Choosing Side Chains for a Nanobody on an Iron-Sulfur Biogenesis Protein

The most distinctive residue of this site is an aspartate on a strand of the target, an acid that a binder can meet with a positive charge. The target is an FeS cluster biogenesis domain-containing protein from Eubacteriales, and the binder is a nanobody of 118 residues. The structures and binding effects described here are all calculated; none is measured. Whether any of these designs really binds is unknown.

Target sequence: MNIKIEPTVFAELKDAMTKEGKTAARFYASGCGCKGPVFDISFDHVKEDDVVEEFEGTKFVYEKDFAAALKAPEIIKTENGFAVKRSACGC
Starting nanobody sequence: EVQLVESGGGLVQPGGSLRLSCTASGMHFNNRNSGWYRQAPGNQRELAATISWSGTTKYADSVKGRFTISRDKNTVYLQMNSLKPEDTAVYYCHLVGVFGDGGSADYWGQGTQVTVSS

The predicted pose of the binder on its target:
């Protein structure tokens, strides 16, 4: 996994994760687009069946079935929270 | 599809307490602006309590010190203490959805009735 995130956005993500009392950032499927799952990000703890990736000392987790679709996710900050930039469309 | 389901409303005497819950499907709360709005008969819907994506809380002046908003991954809560007849309203769960193309959308639950009456 090759996460794309601006350094200042990453610092804010880590702060938000700590404020939520969580130890990992989770990629999850929030919907289905025309070229595959649509992903989002939230804060959680590591679960037994998670794939765990470490990026600059922070744990990122996801279900193994999403590994091919999450090769190079881009995390952006918006006025309303963090989002995963859409890279595929399909269902 | 994002769906919000409220629970915990009901009839309570003045001075009583209720705990509202709102569970989201399809999206998580702990990275989003979300909260509770209320609408009394004959009035416009008004903010009761909100929590930002970064965890900052905001309360209407009329509920400060009595209501507490909190959340977990897929649920937002409103603890309502020292309830007054003026708190009687339909309480709506609110979530601001954010999409990877920079778009956003407001999601609302169907509401849960809170009635404070002796």

Both chains are numbered sequentially as shown, not by an antibody numbering scheme.

The aspartate is the target's Asp40. In the starting model the binder's Arg32, in CDR1, forms a salt bridge with it, and the arginine side chain also hydrogen-bonds to the backbone of the target's Phe82. Beside it in CDR1, the side chain of Asn31 hydrogen-bonds to the backbones of the target's Ile41 and Phe82, while His28 and Asn30 lie along the neighboring strands. Trp53 in CDR2 covers the target's Lys77, Asn80, Gly81 and Phe82. Val96 and Val98 in CDR3 rest near Asn80. Framework residues Arg71, Asp72 and Lys73 add salt bridges to the target's Glu20, Lys22 and Asp44.

Each trial below is compared with the running best, which at first is the starting design.

Q: In trial 1, what does histidine 28 to tyrosine do in CDR1?

A: The substitution is predicted to be neutral, and the running best stays as it is. Histidine 28 lies against the target's Tyr28 and Ser42, with a side-chain hydrogen bond to Ser42 and a backbone one to Tyr28. Tyrosine keeps the packing and the backbone bond but loses the side-chain bond. One aromatic ring probably stands in for the other well enough to offset that loss.

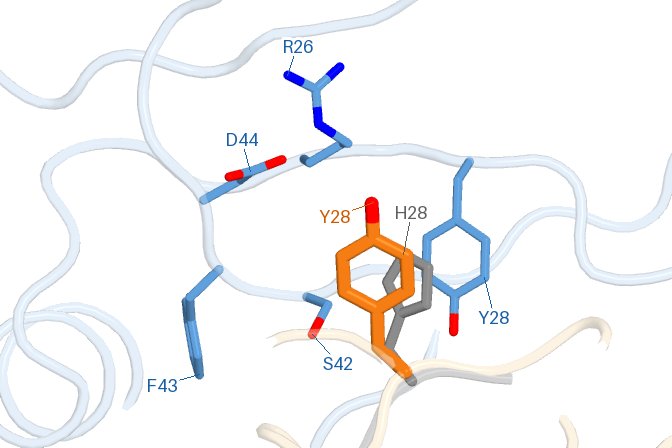
Close-up of histidine 28 to tyrosine, with the target's Arg26, Tyr28, Ser42, Phe43 and Asp44; the old side chain is gray, the new one orange and the target blue. Each close-up shows one of several predicted models, with close polar atoms joined by dashes; the text follows the consensus of the predictions, so the two can differ.

Q: Trial 2 pairs asparagine 30 to serine in CDR1 with glycine 97 to alanine in CDR3. How does the pair fare?

A: Computed binding is about unchanged, so neither substitution is carried forward. Asparagine 30 touches the target's Glu20 and Phe43, and its side chain hydrogen-bonds to the backbone of Phe43. Serine keeps that bond and the contact with Glu20 but no longer covers Phe43. Position 97 has no steady target contact before or after. Serine is small but still polar, which may be why the key hydrogen bond survives.

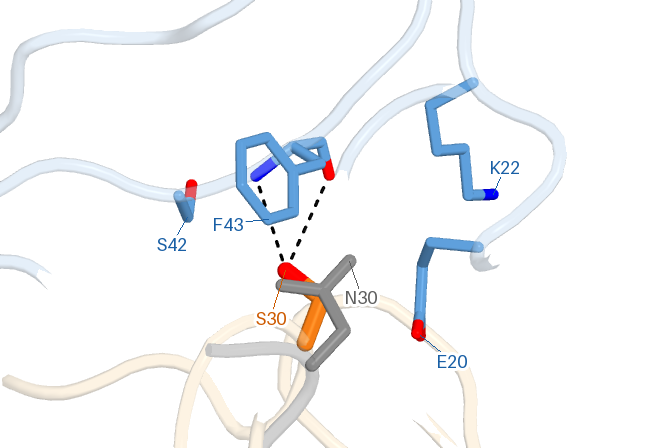
Close-up of asparagine 30 to serine, with the target's Glu20, Lys22, Ser42 and Phe43.

Q: Trial 3 brings back histidine 28 to tyrosine, now together with glycine 55 to alanine in CDR2. What happens?

A: Predicted affinity is higher, and both substitutions enter the running best. Tyrosine 28 now also lies against the target's Arg26, and alanine 55 rests on Lys19, where glycine made no steady contact. Nearby, the Asn30 side chain turns from Phe43 to Glu20, and its backbone bonds to Ser42. Since the tyrosine alone is neutral in trial 1, the gain seems to depend on the alanine, either by itself or in combination; its small methyl group may add a little contact.

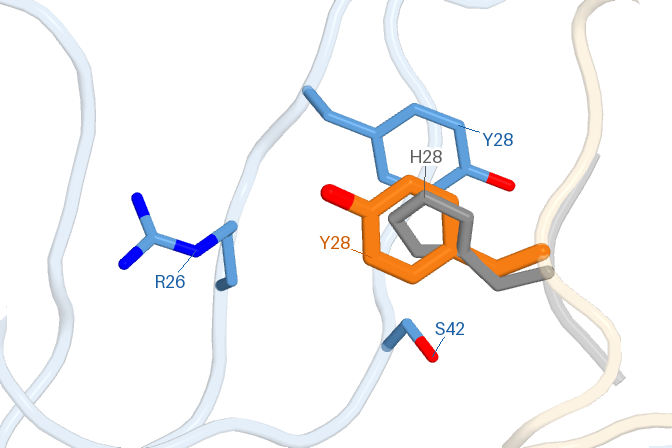
Close-up of histidine 28 to tyrosine, with the target's Arg26, Tyr28 and Ser42.

Q: If a methyl group can sit at position 55, what about a full ring? Trial 4 tests alanine 55 to phenylalanine.

A: This one is expected to reduce affinity, and alanine stays. The phenylalanine touches Glu20 as well as Lys19, so it gains contact locally. Around it, however, Tyr28 loses its packing on Arg26 and its backbone bond to the target's Tyr28, and Asn30 loses its bond to Glu20. The likely reason is size: a bulky ring appears to disturb the neighboring CDR1 contacts.

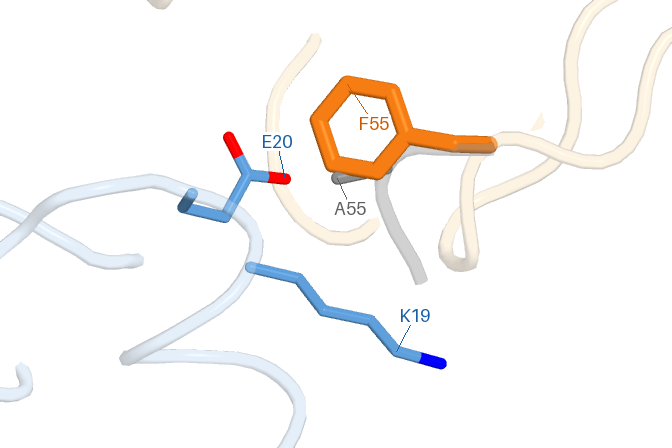
Close-up of alanine 55 to phenylalanine, with the target's Lys19 and Glu20.

Q: Trial 5 turns to the residue facing Asp40. What does arginine 32 to methionine do?

A: Computed binding goes down by a large margin, and the arginine is kept. Methionine has neither the salt bridge to Asp40 nor the hydrogen bond to the backbone of Phe82; it only grazes Asn80. A few new hydrogen bonds appear elsewhere, from Asn30 and Ser104, but they evidently don't compensate. An uncharged side chain cannot answer the aspartate's charge, which probably explains much of the loss.

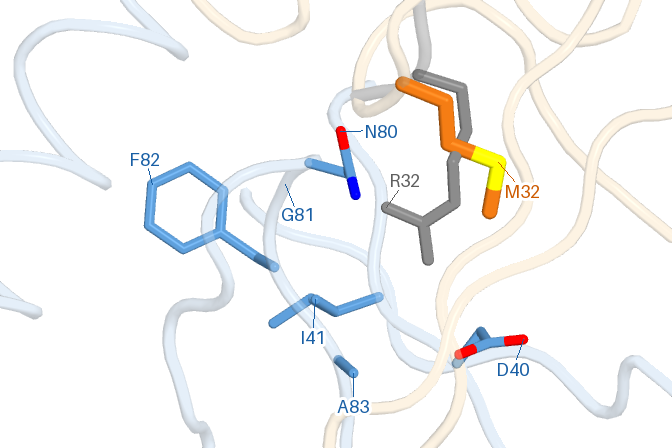
Close-up of arginine 32 to methionine, with the target's Asp40, Ile41, Asn80, Gly81, Phe82 and Ala83.

Q: Trial 6 combines arginine 32 to phenylalanine with alanine 55 to asparagine. Does an aromatic ring serve better at position 32?

A: The pair is predicted to be strongly deleterious, and the running best is unchanged. The model gives no reliable placement for this variant, so its new contacts cannot be read. What can be said is that phenylalanine, like methionine, has no charge to pair with Asp40. How much the asparagine contributes is not separable here.

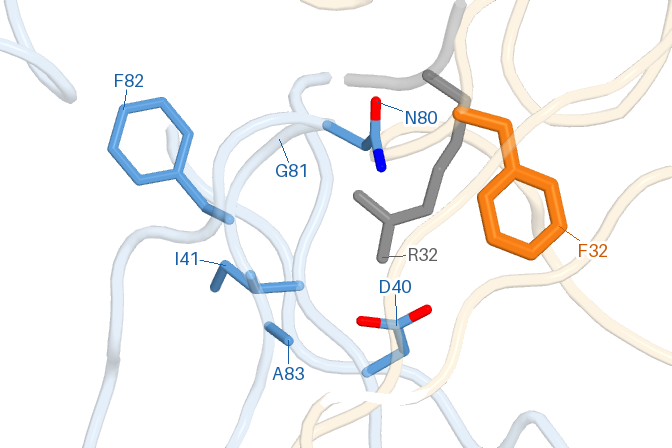
Close-up of arginine 32 to phenylalanine, with the variant laid onto the earlier design's pose, beside the target's Asp40, Ile41, Asn80, Gly81, Phe82 and Ala83.

Q: Trial 7 joins methionine 27 to isoleucine in CDR1 with alanine 55 to glutamate in CDR2. What is the result?

A: Predicted affinity is lower, and neither substitution is adopted. Residue 27 merely brushes the target's Tyr28 in both versions. Glutamate 55 reaches over Lys19 but also comes close to Glu20, which carries the same charge. That repulsion is a plausible cause, although the trial does not separate the two substitutions.

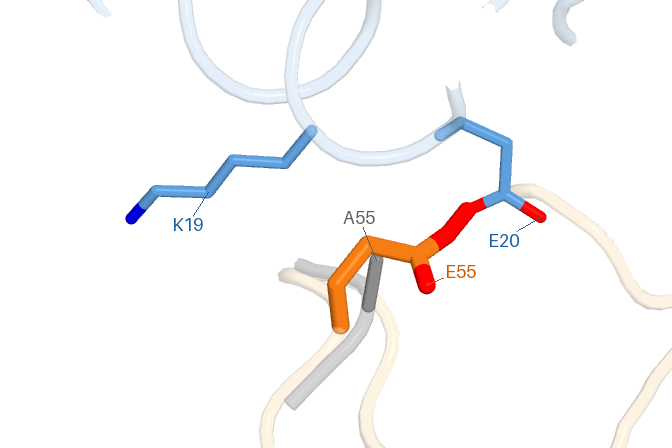
Close-up of alanine 55 to glutamate, with the target's Lys19 and Glu20.

Q: Is any positive charge enough at position 32? Trial 8 makes arginine 32 to lysine along with glycine 100 to leucine in CDR3.

A: The pair is expected to reduce affinity greatly, so arginine and glycine both remain. Lysine 32 preserves the salt bridge to Asp40 but not the hydrogen bond to the backbone of Phe82. Leucine 100 settles on the target's Lys85, where glycine only skims several residues. The lost hydrogen bond may matter, since arginine can serve both partners at once, but the leucine could share the blame.

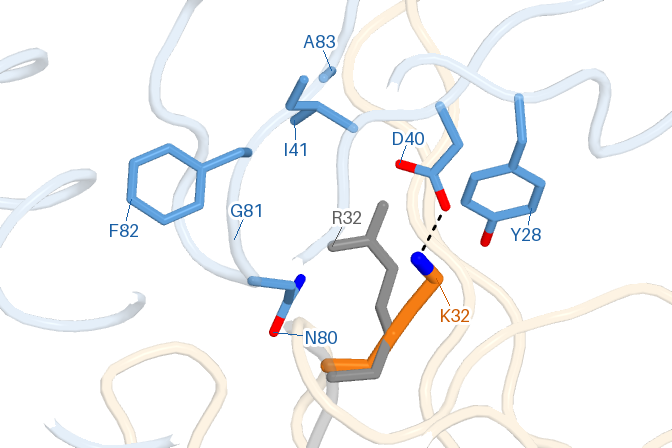
Close-up of arginine 32 to lysine, with the target's Tyr28, Asp40, Ile41, Asn80, Gly81, Phe82 and Ala83.

Q: Trial 9 puts an acid between the target's Glu20 and Lys22. How does asparagine 30 to aspartate perform?

A: It is predicted to be deleterious, and asparagine stays in the running best. Aspartate gains a salt bridge with Lys22, yet it sits close to the like-charged Glu20. It also gives up the side-chain hydrogen bond to Glu20 and the backbone one to Ser42. The new attraction apparently does not repay those losses.

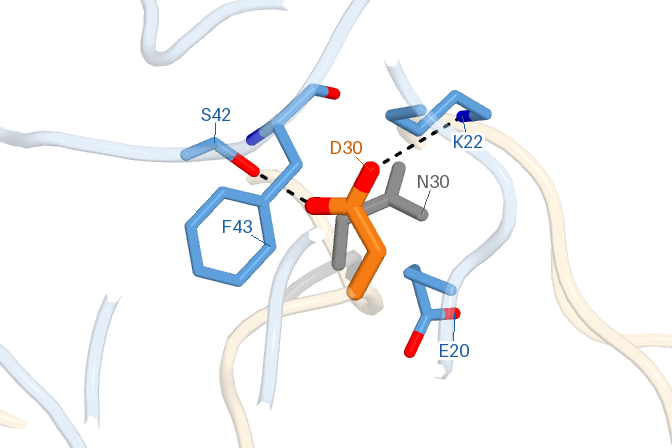
Close-up of asparagine 30 to aspartate, with the target's Glu20, Lys22, Ser42 and Phe43.

Q: In trial 10, what follows from phenylalanine 99 to glutamate in CDR3?

A: Computed binding goes down, and the phenylalanine is retained. Its contact is slight to begin with, a light touch on the target's Ala83, and glutamate makes no steady contact at all. Asn30 also exchanges its bonds, losing those to Glu20 and from its backbone to Ser42. Replacing a nonpolar ring with a charged chain probably costs what little nonpolar contact exists here, though the contacts explain the result only in part.

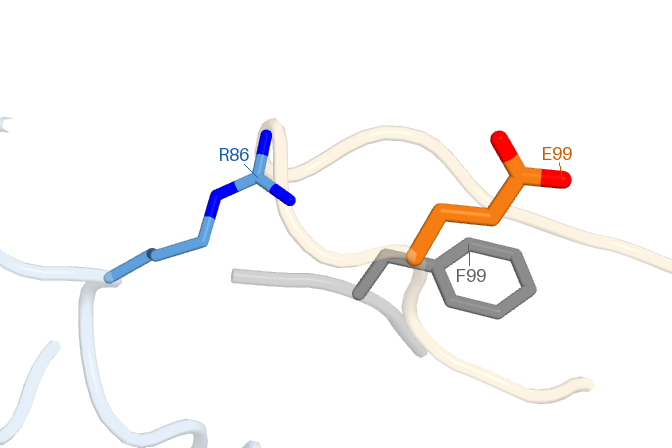
Close-up of phenylalanine 99 to glutamate, with the target's Arg86.

Q: Trial 11 makes asparagine 31 to threonine in CDR1 and glycine 100 to isoleucine in CDR3. Do they help?

A: No: predicted affinity is lower, and both original residues stay. Asparagine 31 hydrogen-bonds to the backbones of Ile41 and Phe82 and lies against Phe43 and Phe82. Threonine keeps only the bond to Ile41 and shifts toward Ser42 and Phe43. Isoleucine 100 rests on Lys85. Threonine's shorter polar group may be unable to serve both backbones, but the isoleucine's share is unknown.

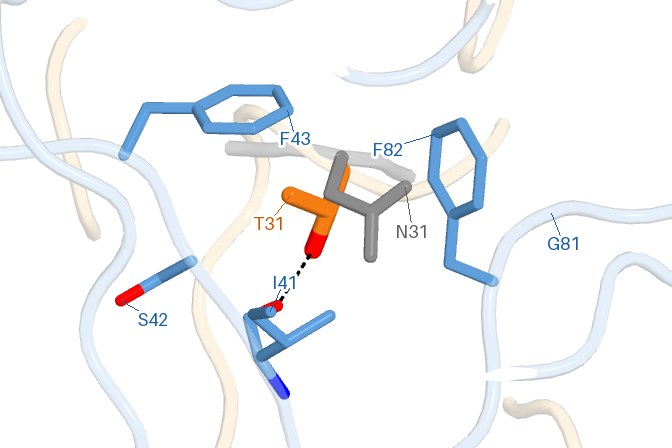
Close-up of asparagine 31 to threonine, with the target's Ile41, Ser42, Phe43, Gly81 and Phe82.

Q: Trial 12 looks at a CDR3 residue with no steady target contact. What does aspartate 101 to tyrosine do?

A: The substitution is predicted to be beneficial and joins the running best. Tyrosine 101 lies against the target's Arg86, and the neighboring Gly100 gains a backbone-to-backbone hydrogen bond with the same arginine. A large aromatic side chain likely offers this arginine a surface that the shorter aspartate does not.

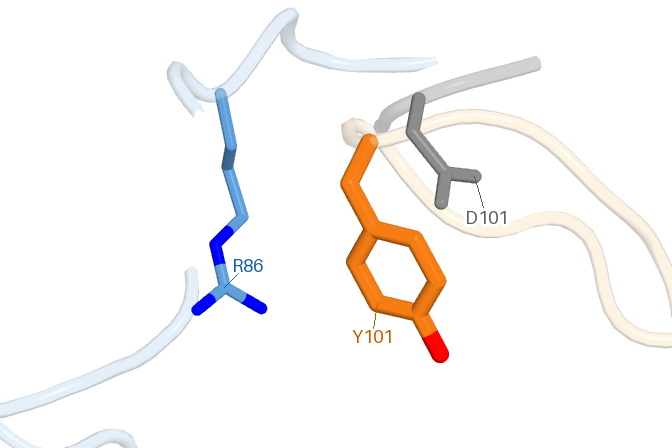
Close-up of aspartate 101 to tyrosine, with the target's Arg86.

Q: Trial 13 returns to position 31, this time alone. How does asparagine 31 to glutamate do?

A: Computed binding falls sharply, and asparagine is kept. Glutamate loses both hydrogen bonds to the backbones of Ile41 and Phe82, bonding instead to Ser42 and the backbone of Phe43. Asn30 loses its contacts with Glu20 and its backbone bond to Ser42 as well. A longer, charged side chain seems a poor replacement for the compact, neutral amide.

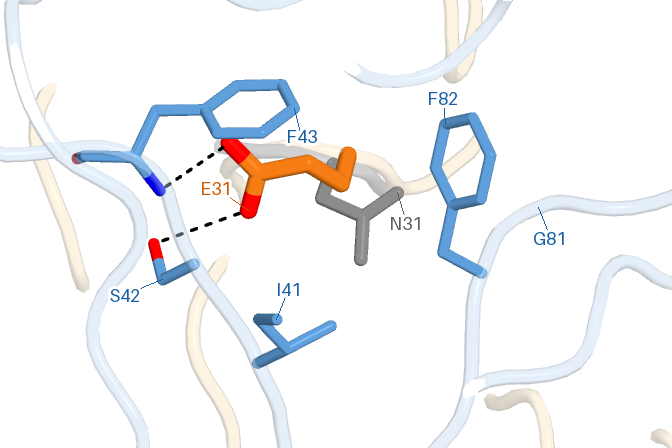
Close-up of asparagine 31 to glutamate, with the target's Ile41, Ser42, Phe43, Gly81 and Phe82.

Q: Trial 14 tries the longer acid at position 30. What does asparagine 30 to glutamate bring?

A: It is expected to enhance affinity, and glutamate 30 is carried forward. Like the aspartate of trial 9, it pairs with Lys22 and sits near Glu20. Unlike that aspartate, it retains the backbone hydrogen bond to Ser42 and also covers Phe43. The extra length probably lets the acid reach Lys22 without giving up its other contacts.

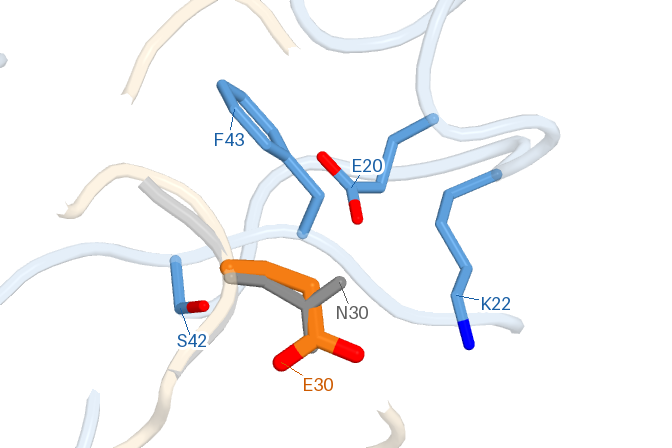
Close-up of asparagine 30 to glutamate, with the target's Glu20, Lys22, Ser42 and Phe43.

Q: Does the hydroxyl of the binder's Tyr28 matter? Trial 15 makes tyrosine 28 to phenylalanine.

A: It makes little difference: the substitution is predicted to be neutral, and tyrosine remains. Phenylalanine keeps the backbone bond to the target's Tyr28 and the packing on that residue and Ser42, losing only the contact with Arg26. The shared aromatic ring probably does most of the work.

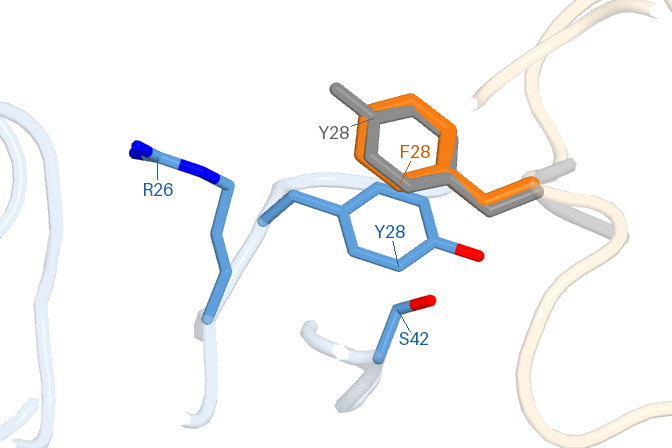
Close-up of tyrosine 28 to phenylalanine, with the target's Arg26, Tyr28 and Ser42.

Q: Trial 16 makes glutamate 30 to asparagine and tryptophan 53 to asparagine together. What is the effect?

A: Predicted affinity is far lower, and the running best holds. Tryptophan 53 spans Lys77, Asn80, Gly81 and Phe82; asparagine touches only Asn80 and Gly81, though it bonds to the backbone of Glu79. At position 30, the salt bridge to Lys22 disappears. Losing the broad tryptophan surface is a likely contributor, but the two changes are not separated.

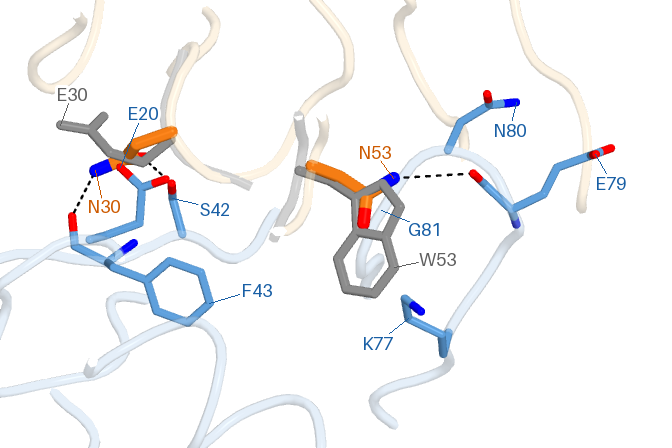
Close-up of tryptophan 53 to asparagine and glutamate 30 to asparagine, with the target's Glu20, Ser42, Phe43, Lys77, Glu79, Asn80 and Gly81.

Q: Trial 17 pairs glutamate 30 to aspartate with serine 54 to arginine in CDR2. Can a new charge at 54 pay its way?

A: Together they are predicted to be deleterious, and neither is kept. Arginine 54 forms a salt bridge with the target's Glu12 but lies close to the like-charged Lys77. Aspartate 30 still pairs with Lys22, yet the backbone bond to Ser42 is lost again, as in trial 9. That repeated loss may weigh against the shorter acid, though arginine 54 may also contribute.

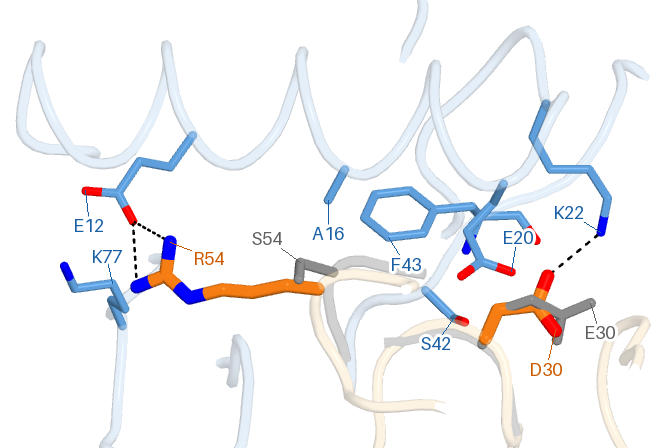
Close-up of glutamate 30 to aspartate and serine 54 to arginine, with the target's Glu12, Ala16, Glu20, Lys22, Ser42, Phe43 and Lys77.

Q: Would a still larger ring suit position 101? Trial 18 makes tyrosine 101 to tryptophan.

A: Computed binding stays about level, so tyrosine remains. Tryptophan keeps the packing on Arg86, adds contact with Ala88 and forms a backbone-to-backbone hydrogen bond with Arg86. Either aromatic side chain seems able to cover the arginine, and the extra size brings no clear benefit.

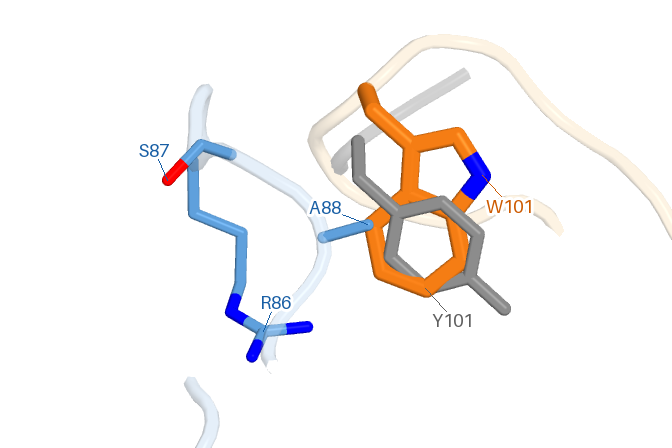
Close-up of tyrosine 101 to tryptophan, with the target's Arg86, Ser87 and Ala88.

Q: Trial 19 makes serine 54 to alanine. Does removing the hydroxyl change anything?

A: Not noticeably; the substitution is predicted to be neutral, and serine stays. Both side chains only skim the target's Ala16 and Lys19. Thr56 gains a hydrogen bond to Lys19, without a visible payoff. Serine's hydroxyl makes no steady contact, so losing it plausibly costs little.

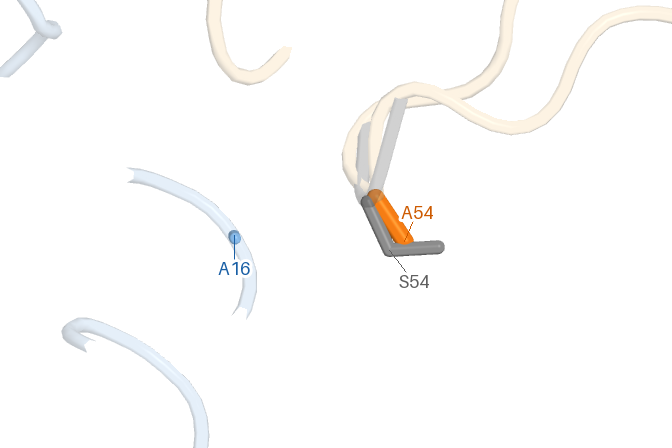
Close-up of serine 54 to alanine, with the target's Ala16.

The overall best is therefore the design from trial 14, with tyrosine 28, glutamate 30, alanine 55 and tyrosine 101. Its predicted affinity is far higher than that of the starting design.

Final nanobody sequence: EVQLVESGGGLVQPGGSLRLSCTASGMYFENRNSGWYRQAPGNQRELAATISWSATTKYADSVKGRFTISRDKNTVYLQMNSLKPEDTAVYYCHLVGVFGYGGSADYWGQGTQVTVSS

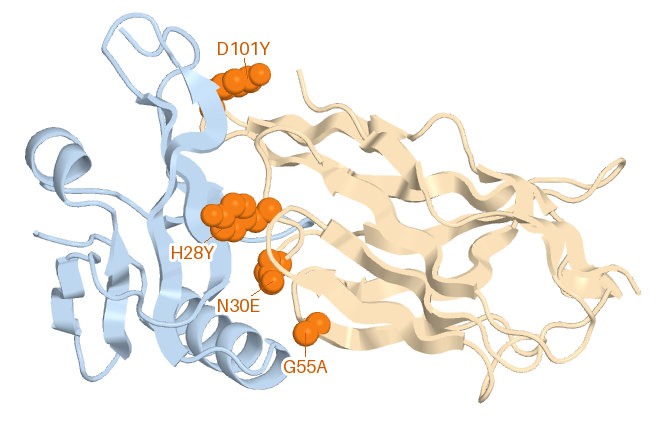
The whole final complex, with the target pale blue, the binder pale orange and the side chains that differ from the start shown as orange spheres.

Q: What does this target want from a binder?

A: Above all, the predictions favor arginine at position 32, where it meets both Asp40 and the backbone of Phe82. Every replacement tried there is far worse, though only methionine is tested alone. Asparagine suits position 31, where its side chain reaches two target backbones; glutamate is clearly unfavorable, and threonine looks poor in a paired trial.

Position 30 favors an acid long enough to reach Lys22 while keeping the backbone bond to Ser42. Glutamate does this and aspartate does not, so charge alone is not enough. Position 28 accepts histidine, tyrosine or phenylalanine, all of them aromatic. Position 101 favors a large aromatic residue over Arg86, with tyrosine and tryptophan about equal.

In CDR2, small alanine is the favored choice at position 55, although its benefit is seen only alongside tyrosine 28. Phenylalanine is worse there, and glutamate, tested with another change, also looks unsuitable. Keeping tryptophan 53 is prudent, but its importance is inferred from a paired trial. Position 54 tolerates serine or alanine; arginine's effect there is unresolved. Phenylalanine 99 is preferred over glutamate despite its light contact.

The predictions advise against uncharged residues opposite Asp40, acids crowding Glu20 without compensating contacts, and bulk at position 55. Larger residues at position 100 appear only in losing pairs, so their own effect remains open. The framework salt bridges from Arg71, Asp72 and Lys73 persist in the final model, but no trial tests them.